A binder for this cupin domain protein from Actinomycetes has to satisfy several kinds of chemistry at once. The site mixes greasy strand residues with histidine-bearing loops, exposed backbone and charges of both signs, so a nanobody must cover nonpolar surface without stranding polar groups. Every structure here is modelled, and every verdict on binding is a prediction from the modelled interface, not a measurement.

Target sequence: MTTWVLSGDDGRNGLTVARIRVVRPASRRPEDQRVHPGRDWFTVLSGTIELLLGEREVLVHEGEAASFSTMTPHAFGARGGPAEVIAVFDPDGERNHVDA

Starting nanobody: QVQLQESGGGLVQAGGSLRLSCAASGSISSINVNGWYRQAPGKQRELVAVIHRRTTYYADSVKGRFTISRDNAKNTVYLQMDSLRPEDTAVYYCNAASIFDYEENYWGQGTQVTVSS

A model of the two together, with the target as the first chain:
């Protein structure tokens, strides 16, 4: 997994924006899912992402996007070959709901 | 690789306090999420507290009694535990992770906290 951070921690809202290349499937071990305050959004530039949210799996295909609370145990990985995404992390997203 | 070492556990009477420390070493530049978890005998590991930048979260069972903090200069995360109860008895584990790099997820070996009634 390779990450290119596209934003600084300098703004009024503190968003982190990254381009991520994902080459491995998501780990199925529960301890490899993480939890932290905030909300994550990503859009798939190429390939397919498997998004794990606890015991639930969501496939996110090229051109699609997903958003989830990072307080839900989560992980993601590539399915069927490498994938690339643009991801946005909002550390305050838990306190404010974001409409689609 | 990242290595995490917990310290500060021990035996304390109910109503007492302990401060746990978690020192991080190794390749820590991508680490930006820190947490404390605990596991009592026969139970699953549960989240106690997590911190990212200035944002914190606490399990309901510890709100108002426990405080997580991070000293970036020392690469050390703390858990201040006040008003301890016998049900807080567990092995406490620190966790270090990255927001976006899901291959960056590390655990300490754990430190025992025992709260006597």

Numbering runs sequentially along each chain, with no antibody scheme. At the start, the nanobody's CDR2 lies against target H36, P37, M71 and F89, while CDR3 reaches the target's strands and the backbone of its R34. Each step mutates the template, meaning the best design so far, and is judged against it. Mutations always belong to the binder.

Step 1. Binder T55 in CDR2 rests on target P37, and S98 in CDR3 hydrogen-bonds through its backbone to target R34. What does T55R/S98N do?

Result: The pair is predicted to improve binding and becomes the template. R55 forms a salt bridge with target D92, despite the like charge of target R95 nearby. N98 keeps the backbone bond, and binder A97 and N105 gain contact with target R34. The new charge pair is a plausible cause, though neither mutation is tested alone.

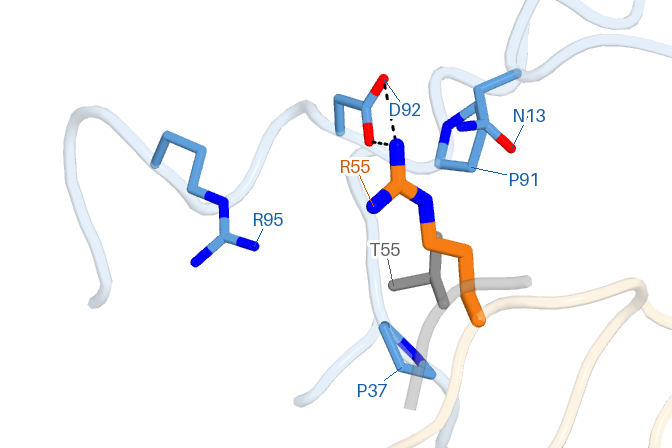
T55R beside target P37, D92 and R95, with the old side chain gray, the new one orange and the target's residues blue. The close-ups each come from a single predicted structure, whose polar contacts are dashed; the text goes by what most predictions agree on, which may be fewer bonds.

Step 2. In CDR3, F100 covers target T16, A18, I20, A87 and F89. Y102 lies against target M1, R34, H74, A75 and F76, with a backbone hydrogen bond to R34. How does F100G/Y102E fare?

Result: It scores far below the template, and the model cannot place the binder reliably. Removing both rings probably strips away much of the buried nonpolar surface, though their separate shares are unknown.

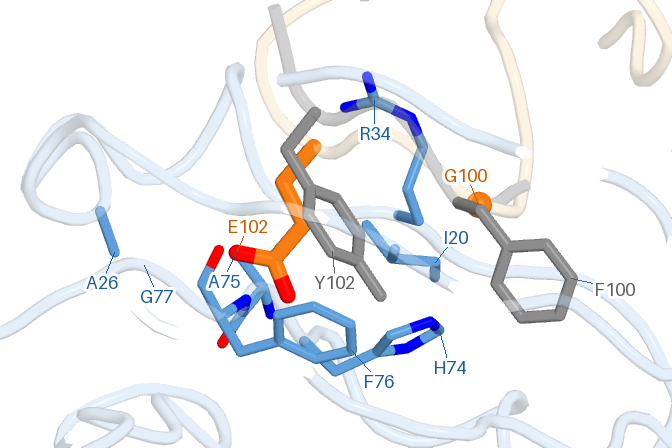
F100G/Y102E laid onto the earlier design's pose, near target I20, R34, H74 and F76.

Step 3. Binder D101 touches target M1 and makes a backbone hydrogen bond to target R34. What follows from D101N, which keeps the shape but removes the charge?

Result: The predicted effect is positive, and N101 is carried forward. It makes the same contacts, while binder E103 loses some packing against target R24. The contacts do not explain the gain; perhaps a neutral amide is easier to shield from water than a carboxylate.

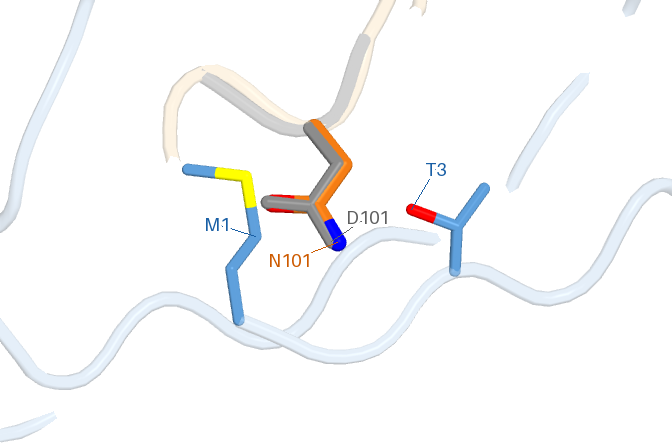
D101N with target M1 and T3.

Step 4. Binder V50 in CDR2 sits against target H36, and I99 in CDR3 against target H36 and F89. What is expected of V50F/I99Q?

Result: The pair is predicted to impair binding greatly and is dropped. F50 reaches target H36 and P37, and Q99 trades its packing for a hydrogen bond to target T16. Binder V33, R55 and Y57 lose packing contacts, although others appear elsewhere. The bulky ring may push its neighbours away, and glutamine may suit the aromatic patch poorly.

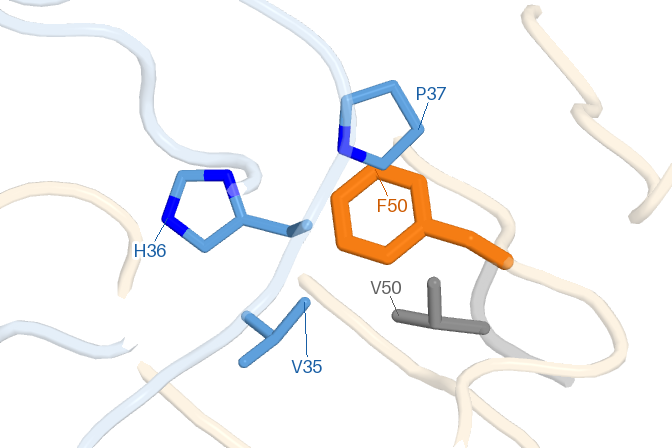
V50F with target V35, H36 and P37.

Step 5. Binder Y57 in CDR2 leans on target M71, while N101 touches target M1 and bonds to R34 through its backbone. Where does Y57K/N101D land?

Result: It scores below the template, which stays. K57 lies along target P37 and M71 without forming a salt bridge, and D101 keeps the contacts of N101. Undoing step 3 probably accounts for some of the loss, so the lysine's own effect is uncertain.

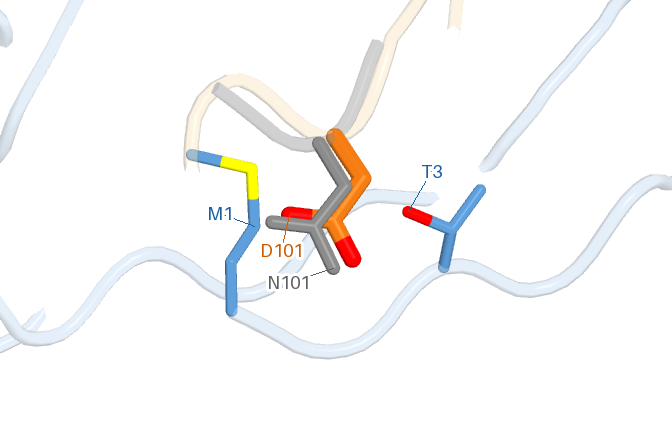
N101D with target M1 and T3.

Step 6. Binder V50 contacts target H36. E103 in CDR3 forms a salt bridge with target R24 and a hydrogen bond to the backbone of target M1. What happens when V50A/E103D shortens both?

Result: The predicted effect is strongly negative, so neither is kept. A50 only grazes target P37, D103 has little contact with M1 or R24, and binder N101 loses its backbone bond to target R34. The interface seems to loosen broadly, but this step alone cannot say which mutation is responsible.

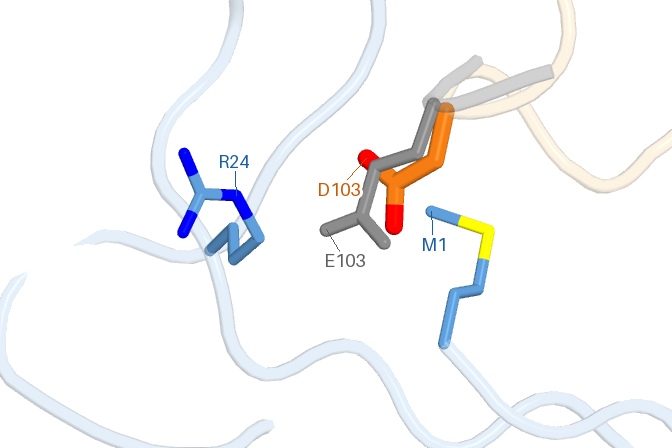
E103D with target M1 and R24.

Step 7. The ring of binder F100 spreads over target T16, A18, I20, A87 and F89. How does F100P compare?

Result: Proline is predicted to impair binding and is set aside. It touches target T3, T16, A18 and I20 but no longer reaches A87 or F89, and binder N105 loses its hydrogen bonds to target E31 and D32. The smaller ring probably covers the strands less well, and its constrained backbone may disturb the loop.

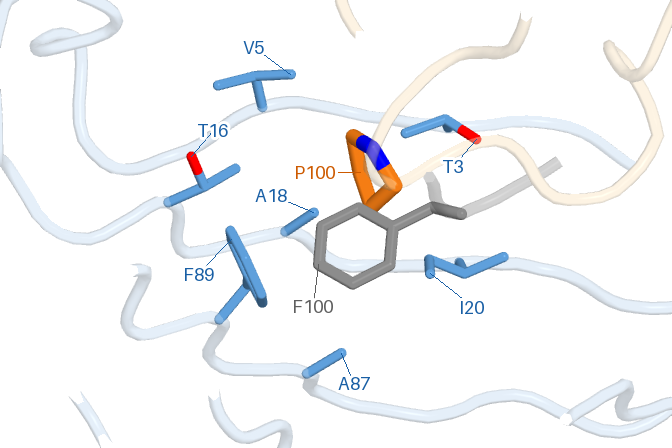
F100P among target T3, T16, A18, I20, A87 and F89.

Step 8. Binder E103 pairs with target R24 and bonds to the backbone of target M1. What does E103D do by itself?

Result: Predicted binding is essentially unchanged, and the template stands. D103 preserves both interactions, so either acid appears to serve. By inference, the large loss in step 6 comes from V50A, alone or in combination with the shorter acid.

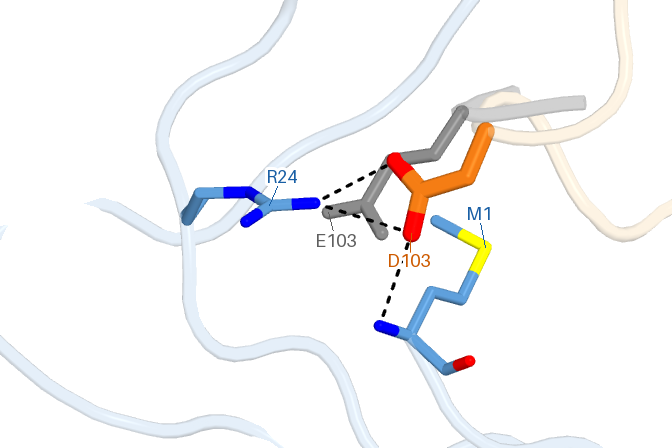
E103D with target M1 and R24.

Step 9. Binder V50 sits against target H36. What comes of V50M, which is nonpolar too, but longer and unbranched?

Result: This variant scores far below the template and is discarded. M50 touches target H36 and P37, but binder V33 comes off H36, H52 off F89 and R55 off P37. Taken with the phenylalanine and alanine variants, this suggests a closely fitted space, where extra bulk displaces neighbours and too little leaves a gap.

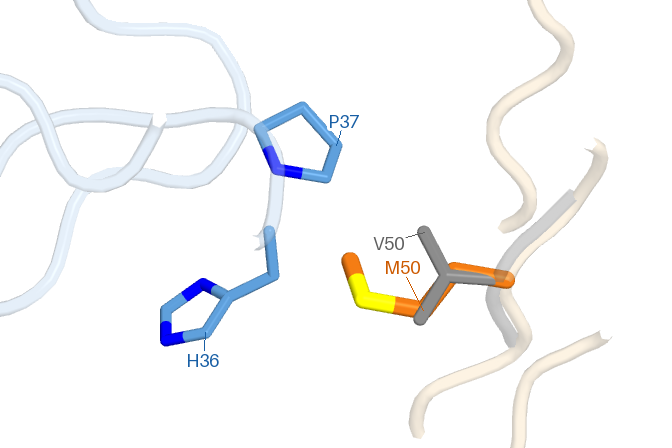
V50M near target H36 and P37, with the old binder laid onto the new pose.

Step 10. Binder Y57 rests on target M71, N98 makes a backbone bond to target R34, and E103 engages target M1 and R24. What is the effect of Y57D/N98G/E103I?

Result: Together they are predicted to impair binding severely, and none is retained. D57 still touches M71 and G98 keeps the backbone bond, but I103 gives up both polar interactions and merely brushes R34. That loss, a more flexible loop and a new acid on the side facing target D92 and E94 could each contribute.

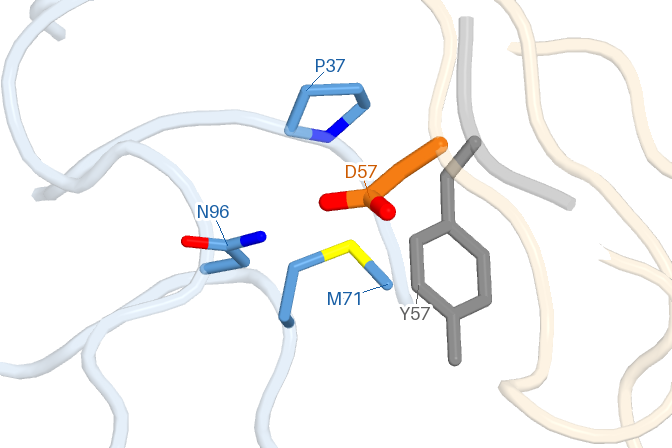
Y57D with target P37, M71 and N96.

Step 11. Binder I99 lies against target H36 and F89, and E103 interacts with target M1 and R24. How does I99V/E103D turn out?

Result: The predicted effect is negative, leaving the template in place. Both new residues keep the old partners. Since E103D alone is about neutral, I99V is the likely cause, perhaps because valine fills the space beside the target's rings less completely.

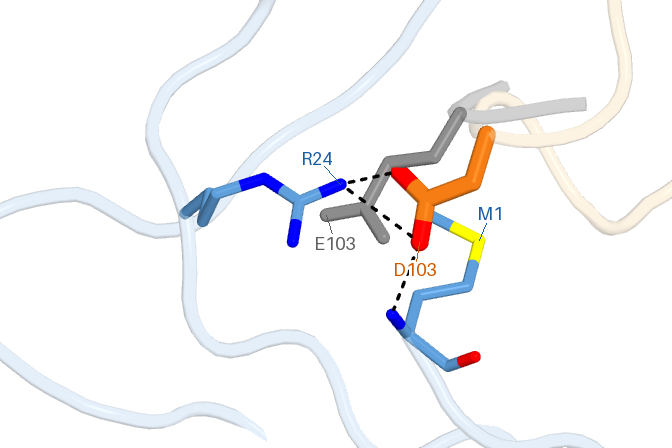
E103D with target M1 and R24.

Step 12. In CDR3, A97 touches target R34, E103 engages target M1 and R24, and E104 makes a backbone hydrogen bond to R34. What does A97W/E103D/E104D bring?

Result: The combination scores above the template and replaces it. W97 spans target R34 and H36, and D104 keeps the backbone bond. D103 holds on to M1 without the R24 salt bridge, which therefore seems dispensable here. Binder F100 gains a backbone bond to target T3, N98 loses its bond to R34, and V50 moves from H36 to P37 and M71. The broad tryptophan ring may supply the gain, but it is not isolated from E104D.

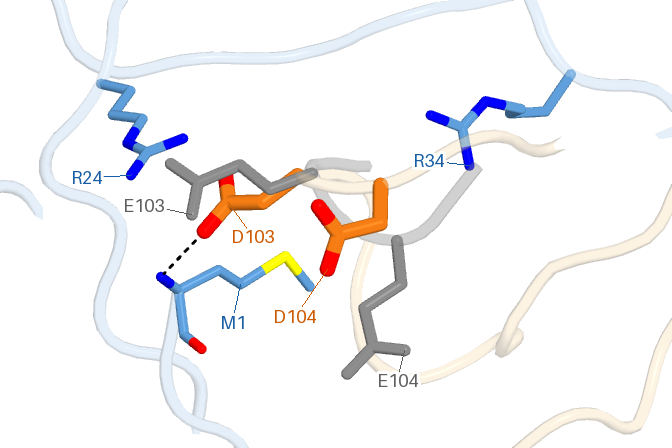
E103D/E104D with target M1, R24 and R34.

Step 13. Binder Y102 now nestles among target M1, R34, H74 and F76, hydrogen-bonding to R34, H36 and H74, while D103 holds target M1. What about Y102D/D103W?

Result: The predicted effect is heavily negative, and the pair is rejected. The binder shifts on the target. D102 retains only packing against R34, while W103 settles on target M1, V22, F76 and G77. A ring at the next position apparently cannot replace the tyrosine's mix of packing and hydrogen bonding, in keeping with step 2.

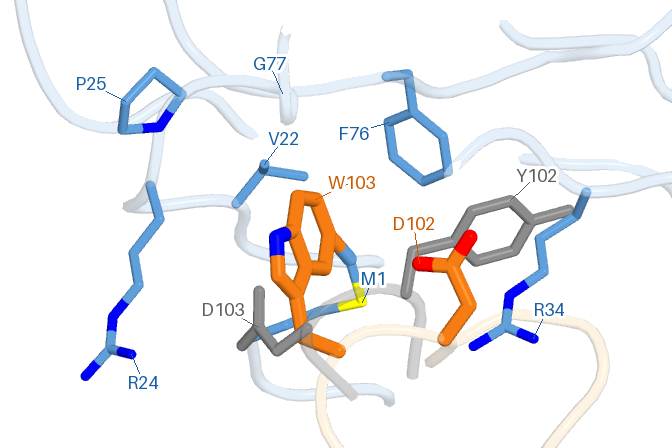
Y102D/D103W with target M1, V22, R24, R34 and F76.

Step 14. Binder R55 lies on target P37 and pairs with target D92, and D104 bonds through its backbone to target R34. How does R55I/D104P fare?

Result: It scores far below the template and is not kept. I55 touches target P37, P91, D92 and R95 but cannot form a salt bridge. P104, lacking a backbone NH, makes no lasting contact, and neighbouring D103 lets go of target M1. Either lost polar anchor could explain the drop.

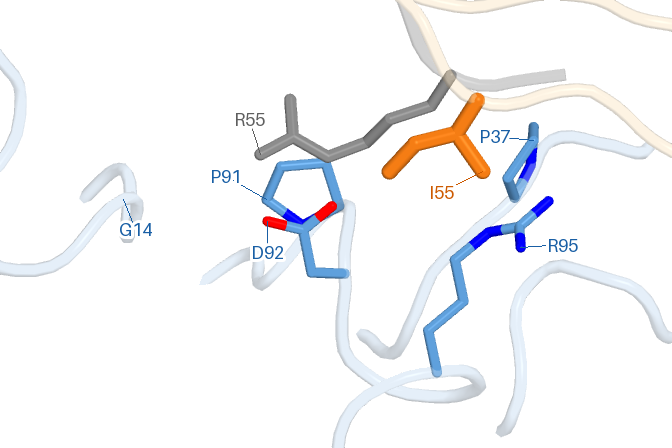
R55I with target P37, P91, D92 and R95.

Step 15. In CDR2, R54 has no stable contact with the target, and Y57 rests on target M71. What follows from R54G/Y57R?

Result: These mutations are predicted to improve binding and join the template. G54 also stays clear of the target. R57 lies along target P37 and M71 and forms a salt bridge with E94, which the lysine in step 5 did not. Binder R53 gains a hydrogen bond to target T16. The added charge pair is a likely contributor, although glycine may also ease the loop's turn.

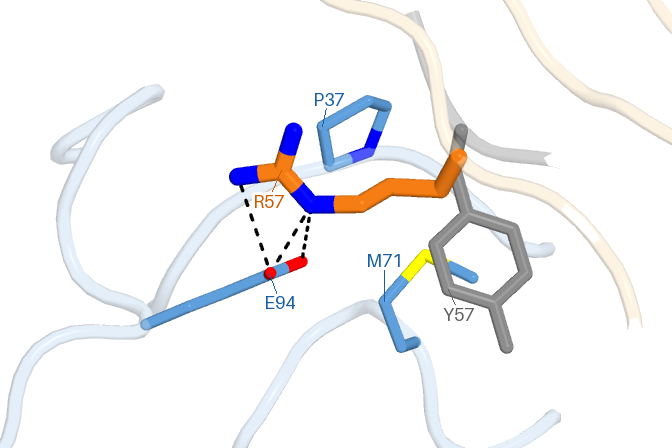
Y57R with target P37, M71 and E94.

Step 16. Binder V50 now touches target V35, P37 and M71, D103 holds target M1, and D104 has its backbone bond to target R34. What is expected of V50R/D103E/D104S?

Result: The trio is predicted to impair binding drastically, with no dependable bound arrangement, and the template stays. Glutamate at 103 served in earlier templates, so suspicion falls mainly on a long, charged arginine in the tight nonpolar space at 50. D104S cannot be excluded.

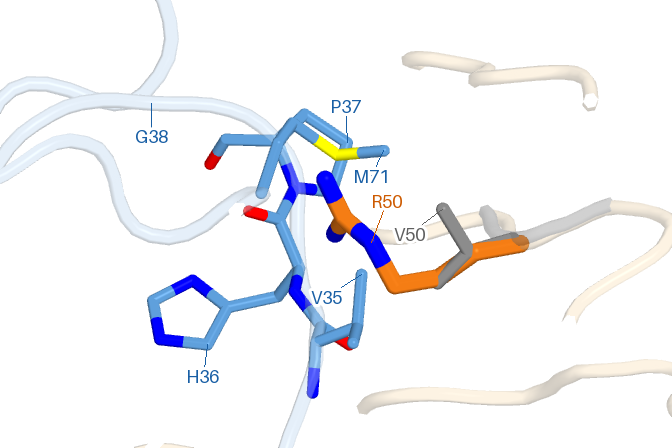
V50R laid onto the earlier design's pose, near target V35, H36, P37 and M71.

The best design is the one from step 15, carrying R54G/T55R/Y57R/A97W/S98N/D101N/E103D/E104D. It scores far above the starting nanobody, and its interface is modelled with confidence.

Final nanobody: QVQLQESGGGLVQAGGSLRLSCAASGSISSINVNGWYRQAPGKQRELVAVIHRGRTRYADSVKGRFTISRDNAKNTVYLQMDSLRPEDTAVYYCNAWNIFNYDDNYWGQGTQVTVSS

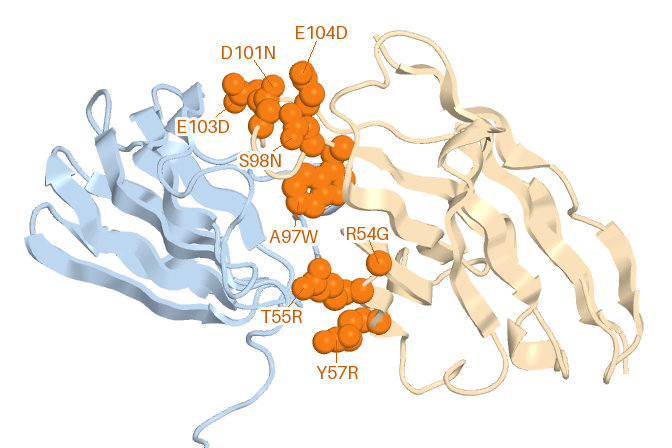
The whole final complex, with the target pale blue, the binder pale orange and side chains that differ from the start as orange spheres.

For this target, the predictions favor a closely fitted nonpolar core in the binder: valine at 50 against target V35, P37 and M71, isoleucine at 99 against H36 and F89, phenylalanine at 100 over the strands, and tyrosine at 102 beside H74 and F76. Tryptophan at 97, covering target R34 and H36, belongs to a favored combination.

Around that core, they favor arginines at binder 55 and 57 facing target D92 and E94, though neither is tested alone. Binder 101 does better as neutral asparagine than as aspartate, 103 accepts either acid beside target M1, and the backbone at 102 and 104 is best left free to bond with target R34.

The changes to avoid, by these predictions, are resizing 50, shortening 99 or making it polar, removing the aromatic rings at 100 or 102, and placing proline at 100 or, less certainly, 104.